The target was a PhzF family phenazine biosynthesis protein from the Terrabacteria group.

Target sequence: MTDIRVYHVDAFTTEKFGGNAAGVVLGGEFLTEDDMQSIAKELNLPESVFLLPAHDKKADYRVKYFTPTEEVNFCGHATVGLTWLLATELGLAKERSGVVLETKIGHVPVEWHEEKRQGR

Starting minibinder sequence: LKRIFTFILTLPDGTTYKIIVYDYDDDDDDDDDDDDEEVQINVYLLRKEGGKFVLYPLPASKKARLRVQ

Folding the sequences together gives this model.
């Protein structure tokens, strides 16, 4: 069994997302839905997002969201945490400027733009 | 040194969110303002042992600051 990386992202404190900690799990293709629910329960974070292969060609990835007790349709702060990690830790920002996520509420395009900050 | 990312999320109903992430590993010349949030990221290895999932800490952590418009 391959090792699965889990990221505990602690705090997206803005009024718009109601920010709190989120779990981000990057190996969802190795997990059943029962596994995902069990992991979310073990993490005991407000929400956890799981990265999965997309079902159709219009999306790059599929994502599922779980609380410790049930699946939910969408979670904005978990989505931000996930896509930030894709762009940075997995290096996608070096090759592309966004992804399209397949979710239970539909397709969610996420674009990102890297700006080189200079000390001006 | 710092990298700045702007993320734009568009929901199926047309709702759009813009999130700015300041991704760096040192103190900067920006003080923490009320509208910035420091984010701690902890990384774990997940393994299934005896029918349950166990988290093992990994030594990779980082901090960032987020601003949502």
């Amino acid at each position: 069994m391959t090792d699965i990386r889990v990221y505990h992202v602690d705090a997206f404190t803005t009024e718009k997302f109601g920010g709190n900690a989120a779990g981000v799990v990057l190996g969802g293709e190795f997990l059943t839905e029962d596994d995902m629910q069990s992991i979310a329960k073990e993490l005991n974070l407000p929400e956890s997002v799981f990265l999965l292969p997309a079902h159709d060609k219009k999306a790059d990835y599929r994502v599922k969201y779980f609380t410790p007790t049930e699946e939910v349709n969408f979670c904005g702060h978990a989505t931000v945490g996930l896509t930030w990690l894709l762009a940075t830790e997995l290096g996608l920002a070096k090759e592309r400027s966004g992804v399209v996520l397949e979710t239970k509420i539909g397709h969610v395009p996420v674009e990102w733009h890297e700006e080189k900050r200079q000390g001006r | 040194l710092k990298r700045i990312f702007t993320f734009i999320l568009t929901l199926p109903d047309g709702t759009t969110y813009k999130i700015i992430v300041y991704d760096y590993d040192d103190d900067d010349d920006d003080d923490d303002d009320d509208d910035d949030e420091e984010v701690q990221i902890n990384v774990y290895l997940l393994r299934k042992e005896g029918g349950k999932f166990v988290l093992y800490p990994l030594p990779a952590s980082k901090k960032a600051r987020l601003r949502v418009q």

All structures and effects on binding described here were computed from models of the complex, not measured.

Trial 1 introduced N42Y+L45K. Binder Asn42 had formed a backbone hydrogen bond with target His8, and Leu45 had rested against target Asp3. Predicted binding was essentially unchanged, so the parent sequence stayed. Tyr42 kept the bond and leaned on His8 while binder Tyr44 lost that contact, perhaps an even trade. Lys45 still touched Asp3.

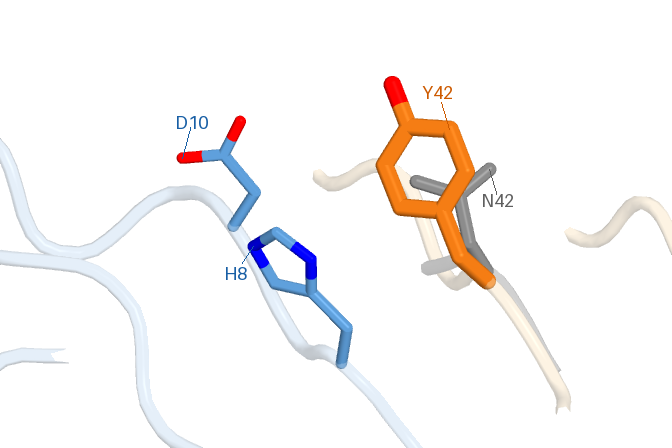
N42Y beside target His8 and Asp10, with the old side chain gray, the new one orange and target residues blue. Each close-up shows one of several predicted models, with close polar atoms joined by dashes; the discussion ignores those that don't recur across predictions.

Trial 2 combined P12N+D23L+V43M+K62Y. Binder Pro12 had touched target Ile105 and Gly106, Asp23 target Trp84, and Val43 target Tyr7, while Lys62 had formed a salt bridge with target Glu89. Predicted binding was reduced, and the set was dropped. The complex could not be modelled reliably, leaving no contacts to explain why.

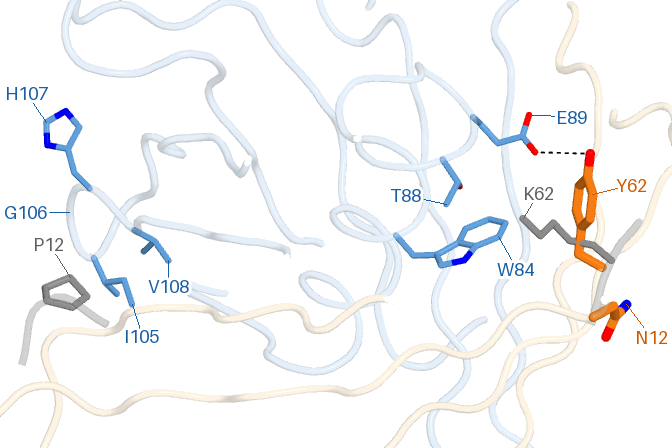
K62Y and P12N, with target Trp84, Glu89, Ile105 and Gly106.

In trial 3, the mutations were I4T+V39M+S61I+K62L. Binder Ile4 had paired its backbone with target Glu115, Val39 had touched target Ala11, Ser61 had lacked a lasting contact, and Lys62 had bridged to target Glu89. Predicted binding was improved, making this the parent sequence. Thr4 kept the pairing and Ile61 stayed clear. Met39 additionally reached target Val9 and Trp84, while Leu62 lay against target Tyr7 and Glu89. Broader nonpolar contact probably outweighed the lost salt bridge.

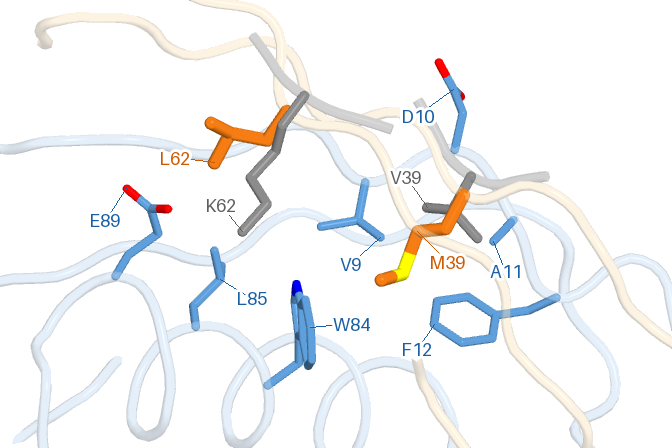
V39M and K62L, with target Val9, Ala11, Trp84 and Glu89.

Trial 4 tested T4Q+F5W+R47N+L55N. Binder Thr4 had paired with target Glu115, and Phe5 had nestled among target Trp84, Thr88, Ala93, Trp112 and Glu114. Arg47 had touched target Met1 and bridged to Asp3, while Leu55 had covered target Val6 and Leu43. The combination was predicted to be severely damaging and was discarded. The binder shifted, both asparagines lost contact, and Trp5 left target Trp84, although Gln4 reached target Arg117. A bulkier ring and an uncovered hydrophobic patch may both have contributed.

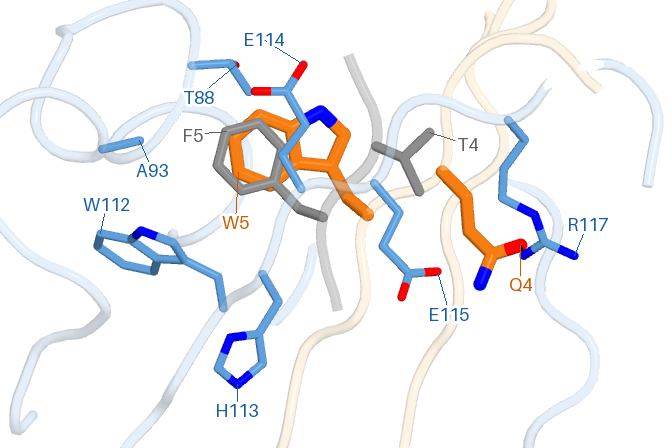
F5W and T4Q, with target Thr88, Ala93, Trp112, Glu115 and Arg117.

Trial 5 made T4I+L9M+M39L+L62K. Binder Thr4 had paired with target Glu115, and Leu9 had touched target Thr79 and Val110. Met39 had contacted target Val9, Ala11 and Trp84, and Leu62 target Tyr7 and Glu89. Predicted binding was weaker, and the parent sequence stood. Met9 extended to target Phe74, Gly76 and Val108, but Leu39 lost Ala11, Lys62 touched only target Trp84, and binder Phe5 lost much of its packing. Those losses may have masked any gain at position 9.

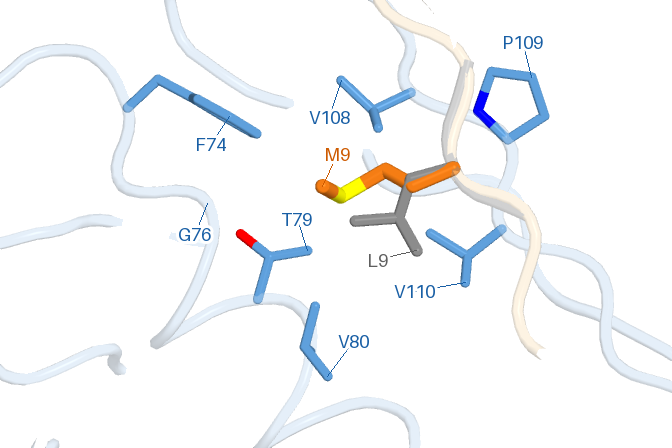
L9M, with target Phe74, Gly76, Thr79, Val108 and Val110.

Trial 6 applied L1I+E38D+E49R+L62R. Binder Leu1 had been free of the target, Glu38 had grazed target Asp10 and Ala11, Glu49 had brushed target Met1, and Leu62 had lain against target Tyr7 and Glu89. Predicted binding was sharply reduced, so none was kept. Ile1, Asp38 and Arg49 made faint contact at most. Arg62 moved to target Trp84 and hydrogen-bonded to Thr88, while binder Glu37 lost its bond to the backbone of target Phe12. A long, charged residue may fit position 62 less well than leucine.

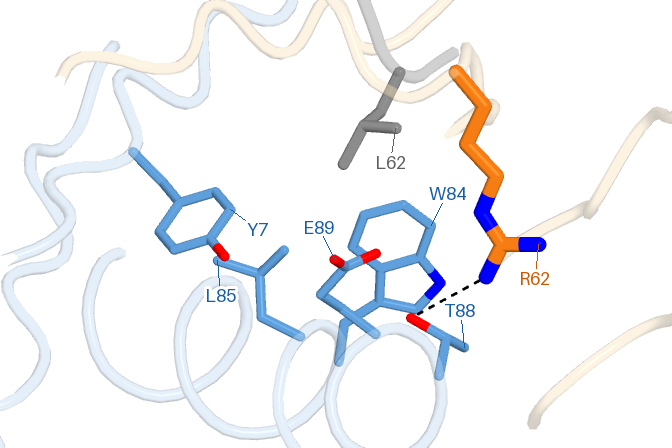
L62R, with target Tyr7, Trp84, Thr88 and Glu89.

Next, trial 7 brought F7L+D23S+E37D+Q69G. Binder Phe7 had sat among target Thr83, Trp84, Ala87 and Trp112, and Asp23 against Trp84. Glu37 had hydrogen-bonded to target Phe12 and Thr13, and Gln69 to target Lys16. This set was predicted to be damaging and was left behind. Leu7 retained only the tryptophans, Asp37 merely skimmed target Phe17, and Ser23 and Gly69 lost contact. The smaller side chains apparently could not span the same gaps.

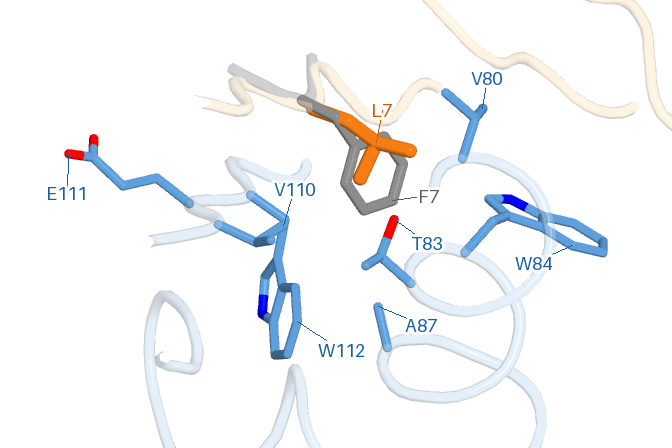
F7L, with target Thr83, Trp84, Ala87 and Trp112.

Trial 8 paired E38D+I41V. Binder Glu38 had only grazed target Asp10 and Ala11, while Ile41 had touched target Tyr7, Val9 and Leu85. Predicted binding was stronger, and both entered the parent sequence. Val41 gave up Leu85, but Asp38 settled against target Phe12 with a new backbone hydrogen bond. The strand may have seated more closely. Asp38 had not formed that bond in trial 6, suggesting that its effect depended on the accompanying mutations.

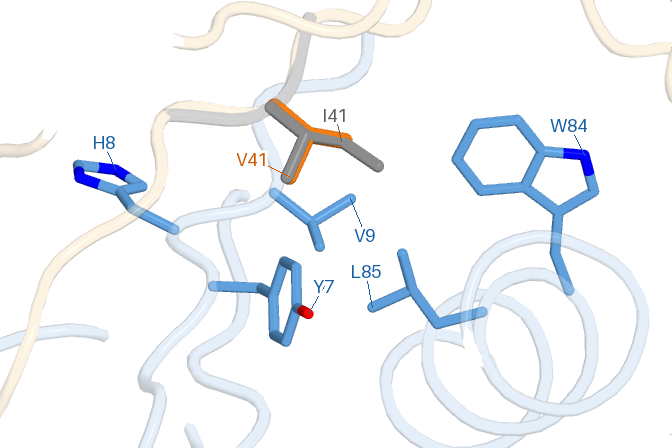
I41V, with target Tyr7, Val9 and Leu85.

Trial 9 examined F7L+I8R+R47N+L58Y. Binder Phe7 had occupied its pocket beside target Trp84, and Ile8 had paired with target Glu111. Arg47 had bridged to target Asp3, and Leu58 had brushed target Arg5. Predicted binding was much weaker, leaving the parent sequence in place. Arg8 kept the pairing and Tyr58 hydrogen-bonded to Arg5, but Asn47 lost contact and Leu7 again missed target Thr83 and Ala87. The recurrence suggested that this pocket needed a ring, although F7L was never tested alone.

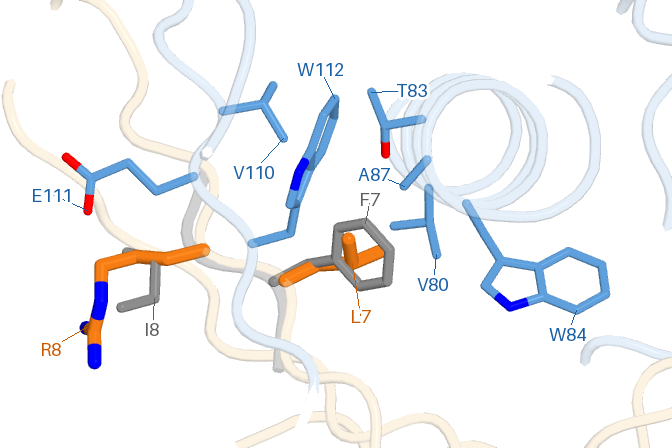
F7L and I8R, with target Thr83, Trp84, Ala87, Glu111 and Trp112.

Trial 10 consisted of Q40I+N42R+L45S+A60K. Binder Gln40 and Asn42 had made backbone bonds with target Asp10 and His8, respectively. Leu45 had touched target Asp3, and Ala60 had made no lasting contact. The set was predicted to be advantageous and was carried forward. Both backbone bonds survived, Ser45 hydrogen-bonded to Asp3, and Lys60 formed a salt bridge with target Glu89. These polar partnerships plausibly more than repaid the loss of binder Arg47's bridge to Asp3.

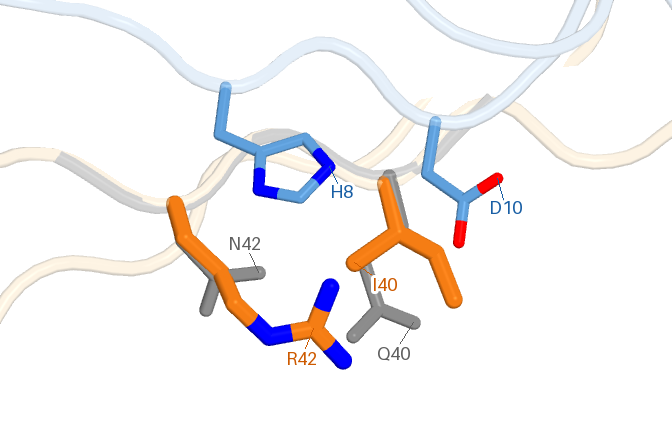
N42R and Q40I, with target His8 and Asp10.

In trial 11 came T10I+E37D+R42S+A64S. Binder Thr10 had both paired with and leaned on target Pro109, and Glu37 had bonded to target Phe12 and Thr13. Arg42 had paired with target His8, and Ala64 had touched target Trp84. Predicted binding was greatly reduced, and the mutations were abandoned. Ser42 and Ser64 kept their contacts, but Ile10 retained only the backbone bond, and binder Leu11 left target Val108. Asp37 again lost the hydrogen bonds, probably a significant part of the cost.

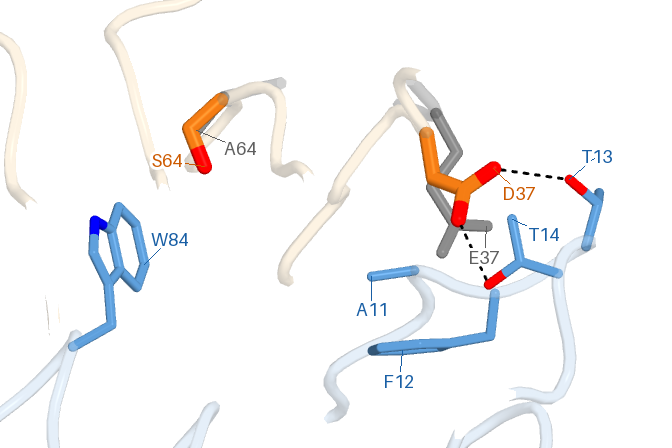
E37D and A64S, with target Phe12, Thr13, Thr14 and Trp84.

Trial 12 explored L1G+L9M+V21I+E37T. Binder Leu1 had skimmed target Arg117, Leu9 had touched target Thr79 and Val110, Val21 had met target Trp84, and Glu37 had bonded to target Phe12 and Thr13. Predicted binding was improved, giving a new parent sequence. Gly1 was free and Ile21 stayed on Trp84. Met9 added target Phe17, Phe74 and Val108, likely filling this hydrophobic hollow better. Unlike aspartate, Thr37 held against target Ala11, Phe12 and Thr13 and kept a bond to Thr13's backbone, so fit probably mattered more than length or charge.

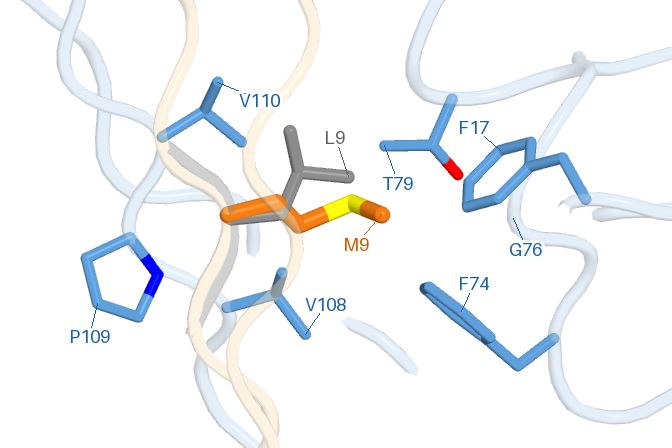
L9M, with target Phe17, Phe74, Thr79, Val108 and Val110.

Trial 13 made D23E+V43T. Binder Asp23 no longer had a lasting target contact, while Val43 had touched target Arg5 and Tyr7. The pair was predicted to be tolerated, without displacing the parent sequence. Glu23 remained free, and Thr43 kept Tyr7 but lost Arg5, its valine-like shape perhaps sufficing. Binder Arg3 also exchanged its bridge to target Glu114 for contact with target Thr88.

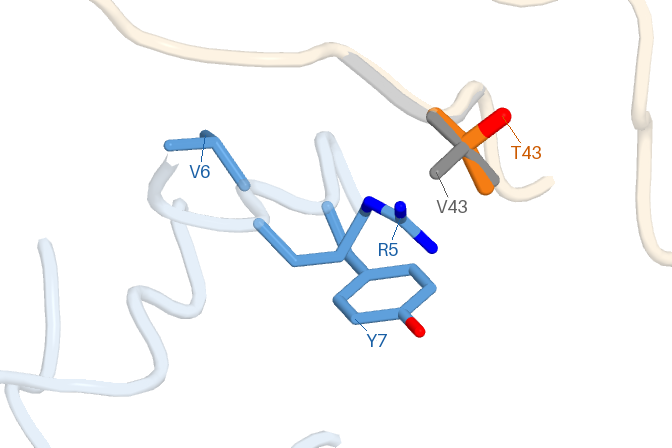
V43T, with target Arg5, Val6 and Tyr7.

Trial 14 joined G1E+M9T+R42I+S45F. Binder Gly1 had been free, and Met9 had filled the hollow around target Phe74. Arg42 had paired with target His8, and Ser45 had bonded to target Asp3. Predicted binding was weaker, so the set was rejected. Glu1 gained a salt bridge with target Lys116 and Ile42 stayed paired, but Thr9 reached only target Val110, and Phe45 touched Asp3 without a hydrogen bond. An underfilled hollow was a likely cause.

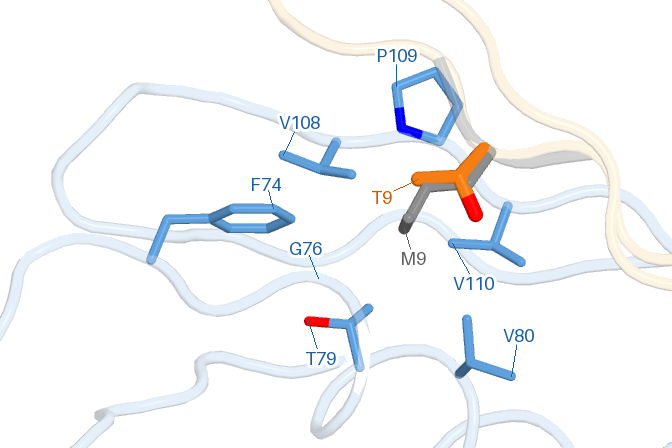
M9T, with target Phe74, Thr79, Val108 and Val110.

Trial 15 tested T10S+I19T. Binder Thr10 had paired with and rested on target Pro109, and Ile19 had touched target Val80. Predicted binding was effectively unchanged, and the parent sequence was retained. Ser10 and Thr19 preserved these contacts, suggesting that both sites accepted a small hydroxyl-bearing side chain.

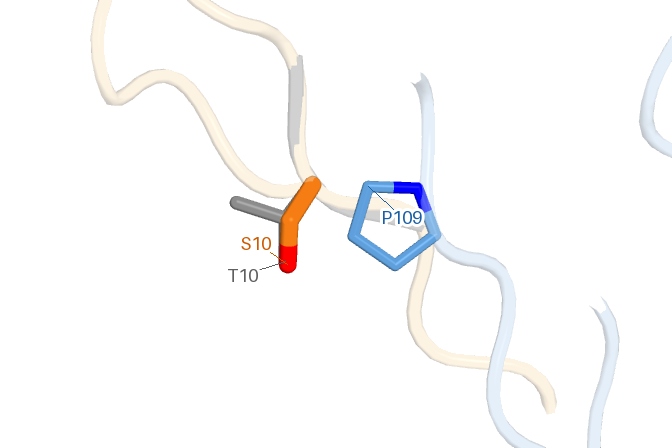
T10S, with target Pro109.

Trial 16 introduced R3H+L62V. Binder Arg3 had formed a salt bridge with target Glu114, and Leu62 had touched target Trp84 and Glu89. These mutations were predicted to be damaging and were not kept. His3 hydrogen-bonded to Glu114 and touched target Lys116, Val62 lost Glu89, and binder Asp38 lost its packing against target Phe12. Because losing Arg3's bridge had been tolerated in trial 13, the shorter Val62 was perhaps the likelier cause.

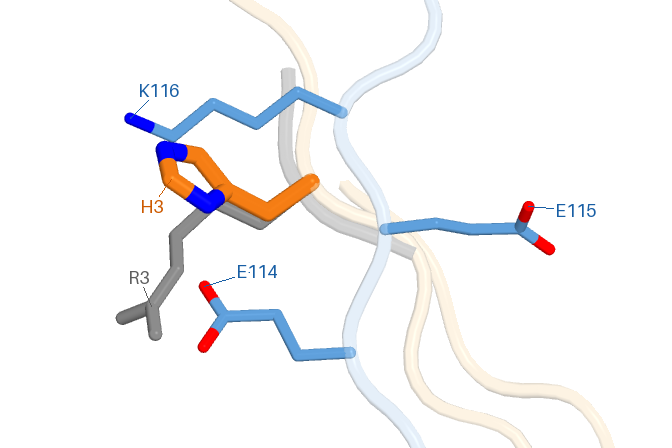
R3H, with target Glu114, Glu115 and Lys116.

The best design came from trial 12 and included the mutations of trials 3, 8 and 10. Its predicted binding was far stronger than the starting sequence's, with a confidently modelled interface.

Final sequence: GKRTFTFIMTLPDGTTYKIIIYDYDDDDDDDDDDDDTDMIVRVYSLRKEGGKFVLYPLPKILKARLRVQ

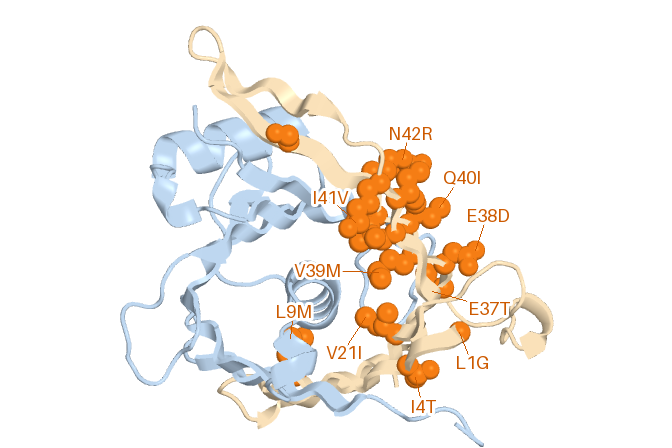
The final complex, with the target pale blue, the binder pale orange and side chains differing from the start as orange spheres.

Overall, the predictions favored a binder that paired backbones with two target strands: binder positions 4 to 10 along target Glu115 to Pro109, and positions 38 to 46 along target Phe12 to Ile4. Between them, the favored side chains were hydrophobic and closely sized. These were phenylalanine at binder positions 5 and 7 near target Trp112, methionine at 9 near target Phe74, methionine at 39 and leucine at 62 against target Trp84, and valine at 41 against target Tyr7 and Val9. Binder Leu46, Phe53 and Leu55 covered a further nonpolar patch around target Val6, Ile39 and Leu43.

At the edges, the predictions favored threonine or glutamate at binder position 37 to bond with target Thr13, Asp38 against target Phe12, Ser45 beside target Asp3, and Lys60 opposite target Glu89. They disfavored designs with smaller residues at binder positions 7 or 9, tryptophan at 5, aspartate at 37, asparagine at 47 or 55, or replacements for Leu62. Because mutations always came in groups, these preferences remained inferences about individual positions.